Target, an Immunity protein 35 domain-containing protein from Bifidobacterium (possibly a single domain of it): MDIHEAIKLAEQVYPNMGVFGAAQNDVAWIFGLDFKTAENHPSEVGLPQIAVDKQDGSIHQLTPGTDAFWHYMTPDTEEVPLSSL

Starting binder, a nanobody (VHH) of 124 residues: DVQLVESGGGLVQPGGSLRLSCAYSGSIDSVLKVDWYRQAPGKERELVAGIEFDDDTGADSTNYADSVKGRFTISRDSAKNTVYLQMNSLKPEDTAVYYCNALILKRGFWRFYWGQGTQVTVSS

Predicted starting complex, target first:
Amino acid sequence: MDIHEAIKLAEQVYPNMGVFGAAQNDVAWIFGLDFKTAENHPSEVGLPQIAVDKQDGSIHQLTPGTDAFWHYMTPDTEEVPLSSL
Amino acid sequence: DVQLVESGGGLVQPGGSLRLSCAYSGSIDSVLKVDWYRQAPGKERELVAGIEFDDDTGADSTNYADSVKGRFTISRDSAKNTVYLQMNSLKPEDTAVYYCNALILKRGFWRFYWGQGTQVTVSS
């Protein structure tokens, strides 16, 4: 799936949030999310970082220490400029 | 910004020792993990050793590639924001560029950062 499909899936799960940071690797799109009403990012501590699986579109919260975090956070992860969204 | 600086590489005879350092600095909220990778000419980059930080217990988790177990030791000095790779009993097949890779929280977003690398050459 492309990045715009992934953002749409993320916004369905987090309808009051938008993407303030983006990255990708071979297995996932990775997004940092913040409230759409926020003027500055990050607006607070503990905001979600998620992976959208490129194969099945499943959404996983990237919490350090979890299996999902280690599966989707790979060293080959590359930044995606927000201007390209 | 975040900077990773490797040092300690050089030319050493077989059986010798080197200690690599990876110093991290800049706008860093947290460091979760630092790994050492290496890449020899014509080969794929490979994981050499890794350390996951456990600041709560101080009992960090370490892991090693089979080819370096018993010879290499990864450690950190949190006061110096530095991770070390002690390399003993070096062999010609350890010749490579060594890179540190750190998983760092910056402004609410976890990302991997890479250093520029340091050359290790093991030759008579």

The site spans the target's strand residues F20 to A23, I30 to G32 and Q49, helical F69 and W70, and loops that include P64 and M73 to E79. The nanobody meets it mainly through CDR3, with contributions from CDR1 and the framework. Numbering runs sequentially along each chain and follows no antibody scheme.

All structures and binding effects described here are computational predictions, not experimental results. Each step mutates the parent, the best design so far, and is compared with it.

## Step 1: Positions 103 and 109

For L103H with F109W, both in CDR3, the predicted binding verdict is strongly unfavorable. In the parent, L103 rests on the target's F69 and W70, while F109 covers the strand surface around target G21, I30 and G32. The mutant cannot be placed reliably, so polarity at 103 and bulk at 109 are only possible causes.

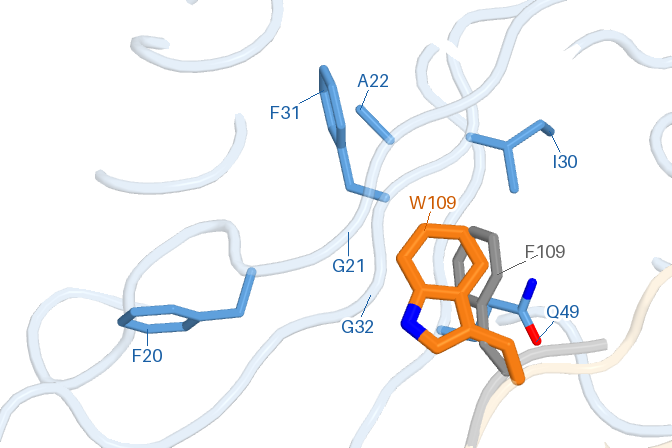
F109W near target G21, I30, G32 and Q49, with the old side chain gray, the new one orange and target residues blue. Each close-up shows one of several predicted models, with close polar atoms joined by dashes; the description keeps to bonds found in a majority of the models.

## Step 2: Positions 103 and 108

L103W with G108Y makes the modelled hold on the target much looser. W103 trades target F69 for M73 and T74. Y108 replaces a glycine that hardly reaches the target, adding contacts and a hydrogen bond to target D34. However, binder W110 loses its backbone hydrogen bond to target Q49, suggesting that the added bulk unsettles CDR3. The pair is discarded.

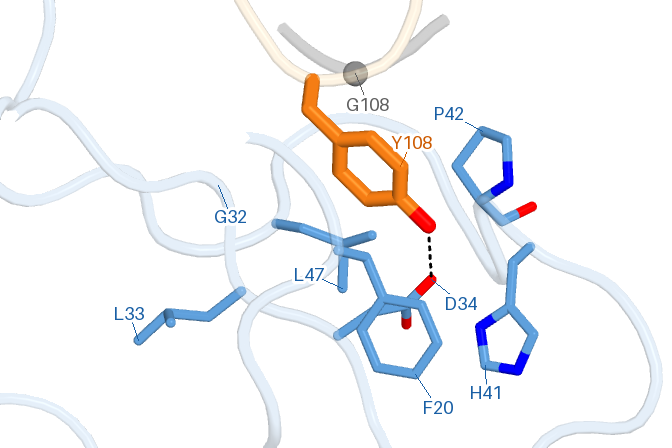
G108Y with target F20, G32, D34, P42 and L47.

## Step 3: Positions 107 and 110

For R107Y with W110I, predicted binding is far lower. Y107 loses the arginine's hydrogen bond to the backbone of target H41. I110 keeps the tryptophan's partners, target Q49, P64 and F69, though presumably with less buried surface. Binder L32 also leaves target F69 and W70. Either mutation could be responsible, and neither is kept.

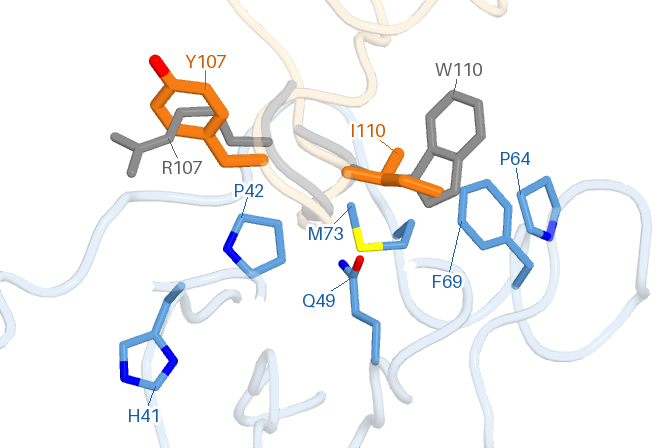
W110I and R107Y with target H41, P42, Q49, P64 and F69.

## Step 4: Positions 52 and 108

E52Q with G108H moves predicted binding upward. In CDR2, Q52 settles against target W70, which the glutamate only grazed; a neutral amide plausibly costs less to bury beside an indole. H108 reaches target L47, and binder F109 gains target F20. The pair shares the credit and enters the new parent.

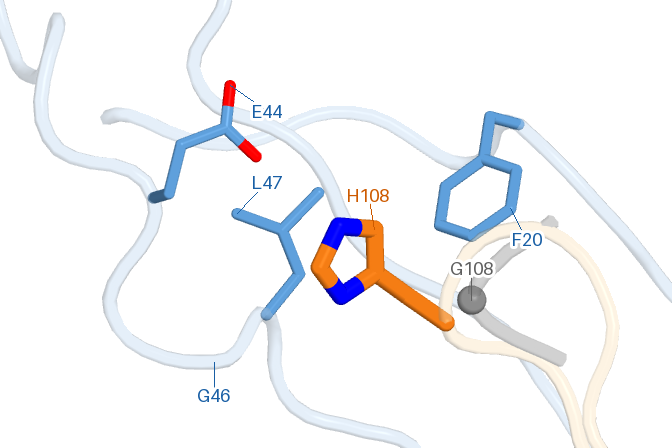
G108H with target F20, E44, G46 and L47.

## Step 5: Positions 103 and 112

Computed affinity after L103R with F112Y stands far below the parent's. Position 103 faces the target's aromatic helix surface, and F112 lies along target M73, T74 and P75. Burying a charge or a hydroxyl there could be costly, but no dependable model of the complex emerges to test this. The parent stays.

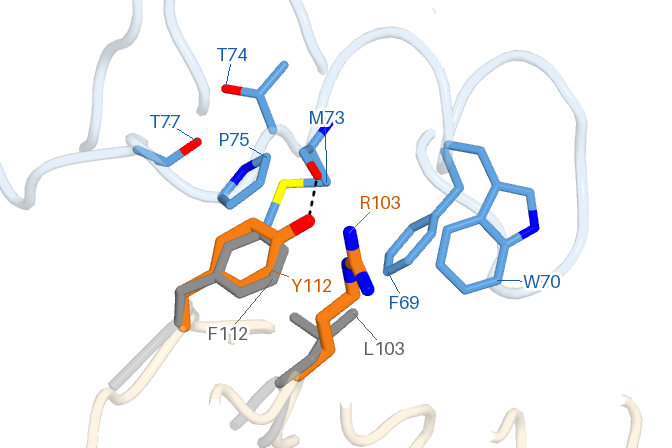
F112Y and L103R with target F69, W70, M73, T74 and P75.

## Step 6: Position 108

For H108S, the predicted verdict is about neutral. Serine keeps the contact with target L47 and hydrogen-bonds to the backbone of target E44, while binder R107 engages target H41 and P42. The imidazole thus appears replaceable by a small polar group. With no clear gain, H108 remains.

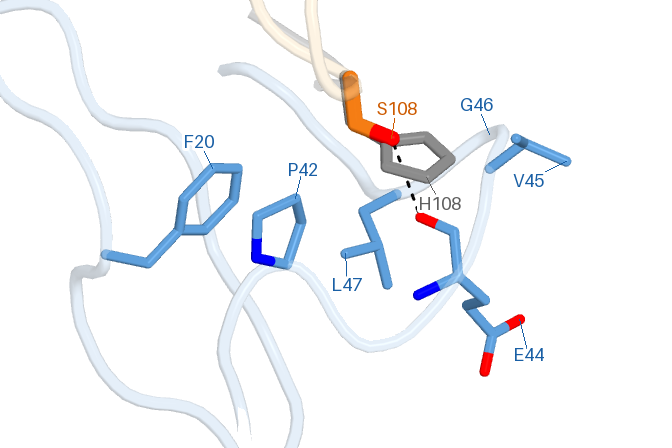
H108S with target P42, E44 and L47.

## Step 7: Positions 52 and 109

With Q52Y and F109L, the modelled hold is much looser. Y52 still meets target W70, and L109 keeps the phenylalanine's partners except target F20. Binder H108 leaves target L47, and framework Y37 leaves target P75. A flat ring may cover the glycine-containing strands better than leucine, but these modest changes do not fully explain the drop. Both mutations are rejected.

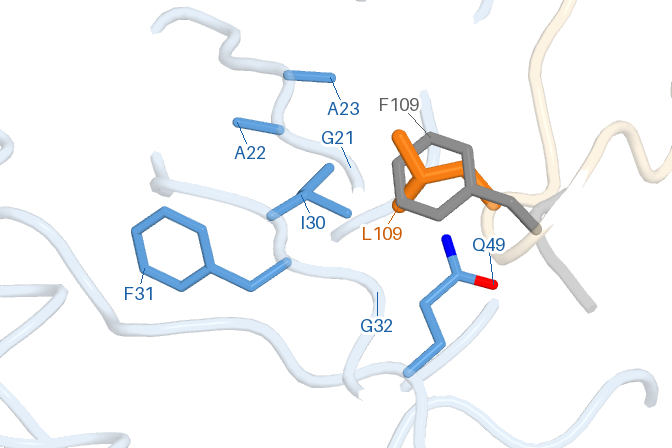
F109L with target G21, A22, I30, G32 and Q49.

## Step 8: Positions 32 and 109

For L32F with F109Y, predicted binding is roughly steady. In CDR1, F32 exchanges target F69 for P64, and binder Q52 loses target W70. Y109 stays over target G21 and G32, giving up A22, I30 and F31 but hydrogen-bonding to target E79. Gains and losses may cancel, and the parent is unchanged.

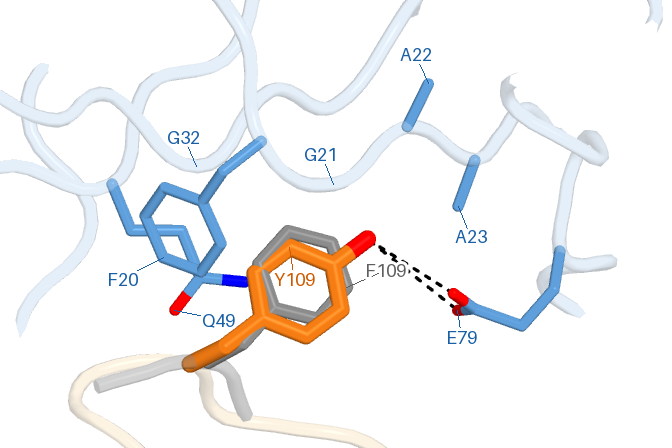
F109Y with target F20, G21, G32, Q49 and E79.

## Step 9: Positions 103 and 111

L103Y with R111M sends predicted binding downward. Y103 shifts from target W70 to M73, and binder L32 and Q52 also lose W70. M111 touches target A23 and T77 to E79, but cannot reproduce the arginine's salt bridge with target E79. Crowding at the helix and the lost charge pair are both plausible costs, and neither mutation is retained.

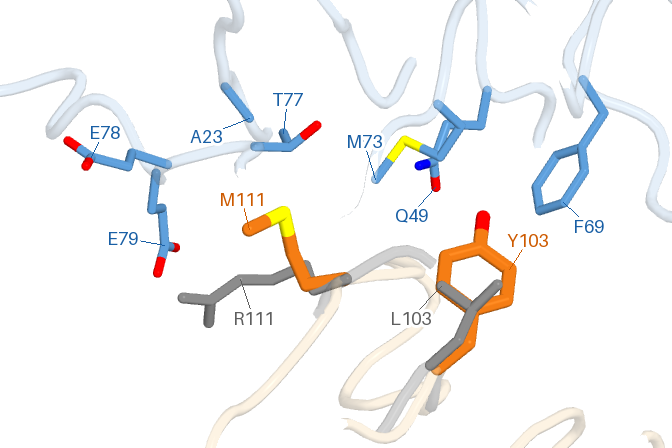
R111M and L103Y with target A23, F69, M73, T77 and E79.

## Step 10: Position 33

Computed affinity after K33E stands below the parent's. This CDR1 lysine lies against target W70, which glutamate scarcely reaches. Lysine offers an indole a long aliphatic stem and a positive charge, whereas glutamate is shorter and negative. That difference probably explains the loss, which here belongs to a single mutation. K33 stays.

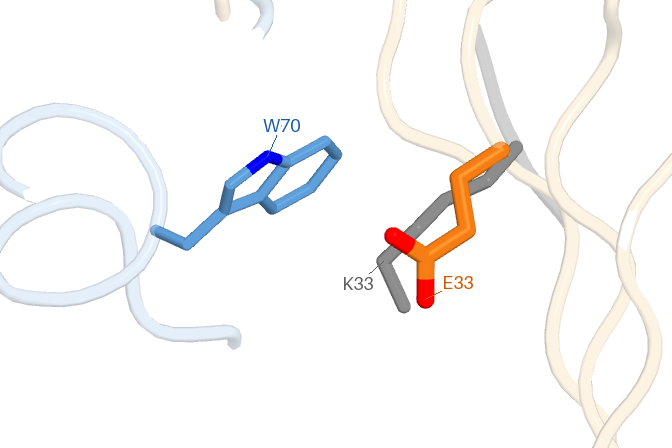
K33E beside target W70.

## Step 11: Positions 109 and 112

For F109V with F112P, the predicted verdict is unfavorable. V109 retains only target G21 and A22 from the ring's broad footprint. P112 holds target P75 and adds T77, but releases M73 and T74. Valine seems too short to span the strands, and proline may constrain the loop. A new hydrogen bond from binder D29 to target S43 does not compensate, so the parent stands.

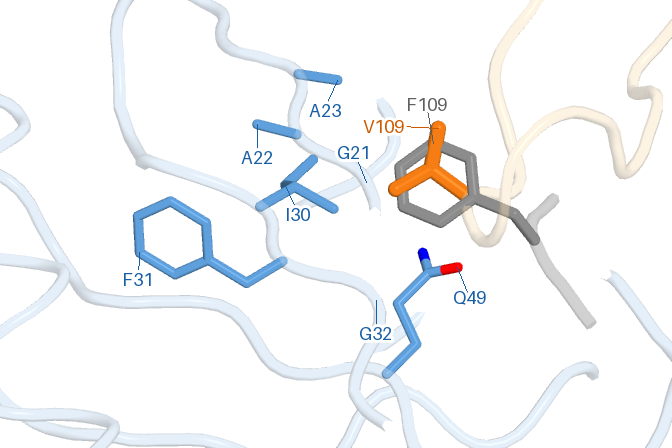
F109V with target G21, A22, I30, G32 and Q49.

## Step 12: Positions 103 and 106

L103A with K106S leaves the modelled hold about as tight as before. A103 gives up target F69 and W70, while CDR3 position 106 makes no lasting contact with either side chain. Binder L32, H108 and F109 gain contacts, perhaps offsetting the loss. Leucine at 103 therefore looks dispensable, although the pair is not adopted.

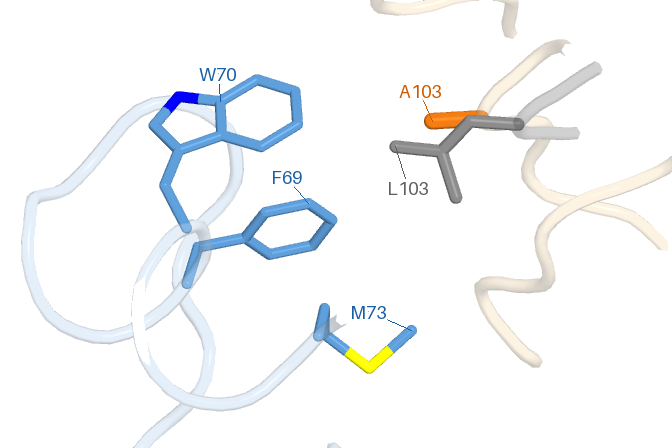
L103A with target F69, W70 and M73.

## Step 13: Position 103

For L103I, predicted binding is higher. Isoleucine keeps target F69 and releases W70. Meanwhile binder L32 gains target P64, W110 rests against target Q49, and F112 reaches target T77. Since the two residues are isomers, the benefit presumably comes from shape, with the earlier branch letting neighboring side chains settle. I103 joins the parent.

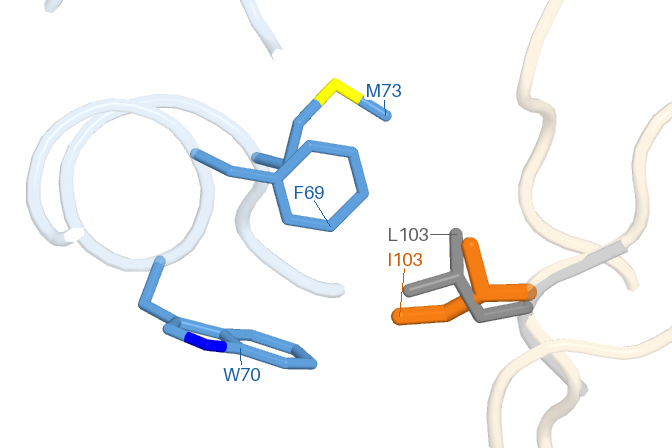
L103I with target F69, W70 and M73.

## Step 14: Positions 32 and 112

With L32Y and F112T, the direction of predicted binding is downward. Y32 keeps target P64 and F69 but loses W70. T112 replaces the ring's contacts along the target loop with a hydrogen bond to the backbone of T77. Binder N101 bonds to the backbone of target P75, and framework R45 pairs with target D76. These polar gains apparently fail to repay the lost nonpolar contact, and the pair is set aside.

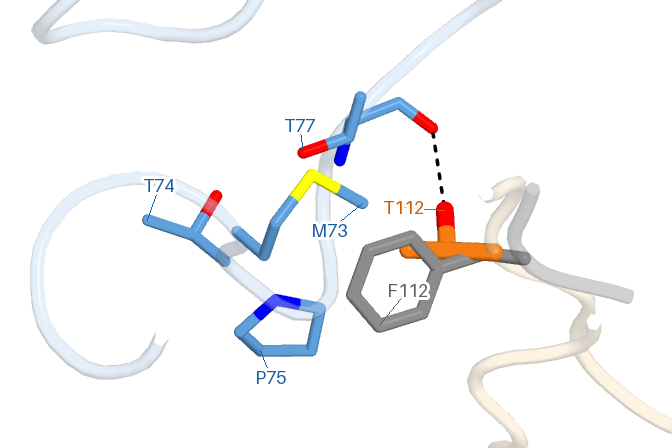
F112T with target M73, T74, P75 and T77.

## Step 15: Positions 101 and 111

Computed affinity after N101F with R111G stands far below the parent's. In CDR3, F101 makes fuller contact with target P75 than asparagine did, but G111 abandons target E79 and its salt bridge. As in step 9, removing the arginine accompanies a predicted decline, although neither step isolates it. Glycine may also make the loop too flexible. Neither mutation is kept.

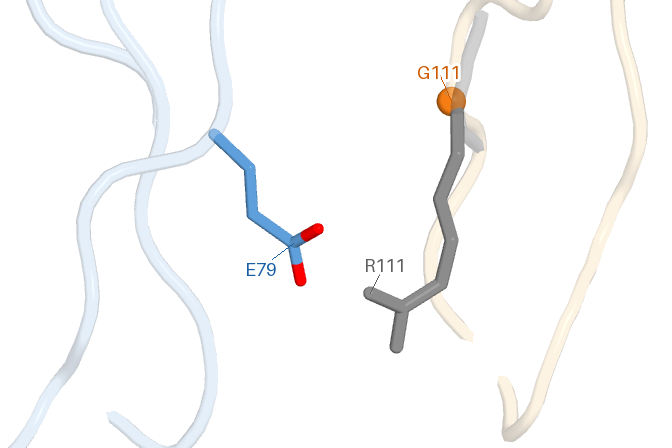
R111G with target E79.

## Step 16: Positions 32 and 112

For L32A with F112V, the predicted verdict is favorable. A32 keeps target P64 and F69 while releasing W70. V112 keeps target P75 and T77, and binder I103 takes over target M73. Binder N101 hydrogen-bonds to the backbone of target P75, but it also did so in step 14, so that bond alone cannot explain the gain. Smaller nonpolar side chains may let the surfaces fit more closely. Both mutations are carried forward.

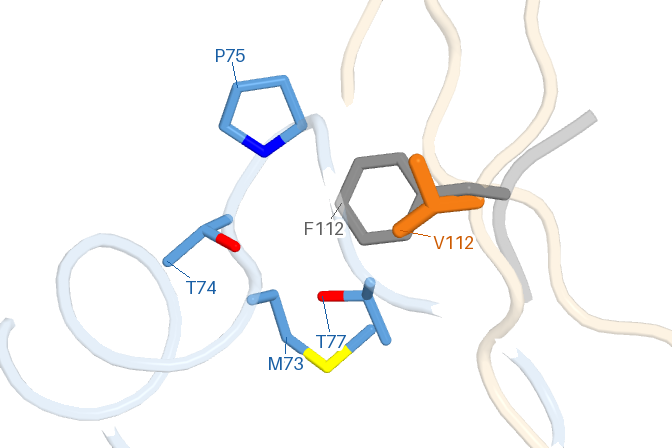
F112V with target M73, T74, P75 and T77.

## The final design

The best design carries L32A, E52Q, L103I, G108H and F112V. It is predicted to bind far better than the starting nanobody, with a confidently modelled interface.

Final sequence: DVQLVESGGGLVQPGGSLRLSCAYSGSIDSVAKVDWYRQAPGKERELVAGIQFDDDTGADSTNYADSVKGRFTISRDSAKNTVYLQMNSLKPEDTAVYYCNAIILKRHFWRVYWGQGTQVTVSS

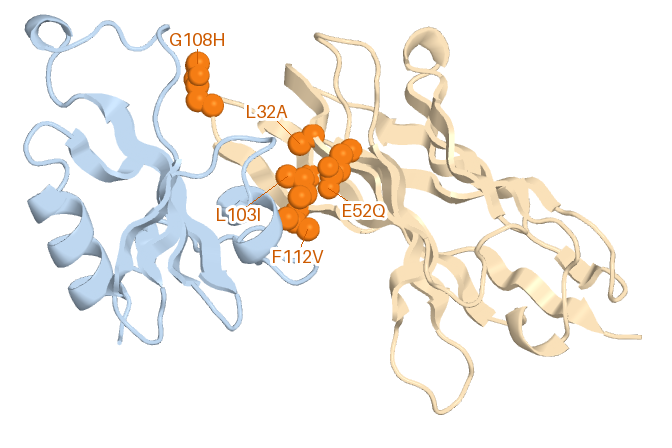
The final complex, with the target pale blue, the binder pale orange and the side chains that differ from the start as orange spheres.

## What this target wants from a binder

The predictions favor an interface centered on binder positions 109 to 112. Position 109 suits a phenylalanine spread across the target's strands, with tyrosine tolerated alongside L32F. W110 links target Q49, P64 and F69, and R111 supplies a positive charge for target E79. Around target P75, the favored arrangement is a compact, nonpolar V112, supported by binder Y37 and by hydrogen bonds from binder N101 and W114 to the target backbone.

At the target's helix, the models prefer isoleucine at binder position 103, lysine at 33 and, in the combinations tried, alanine at 32 and glutamine at 52. Histidine or serine at 108 serves beside target L47.

The clearest thing to avoid is glutamate at binder position 33. The predictions also disfavor aromatic or charged residues at 103, tryptophan or aliphatic residues at 109, tyrosine, proline or threonine at 112, and loss of R111, though these cautions all rest on paired mutations.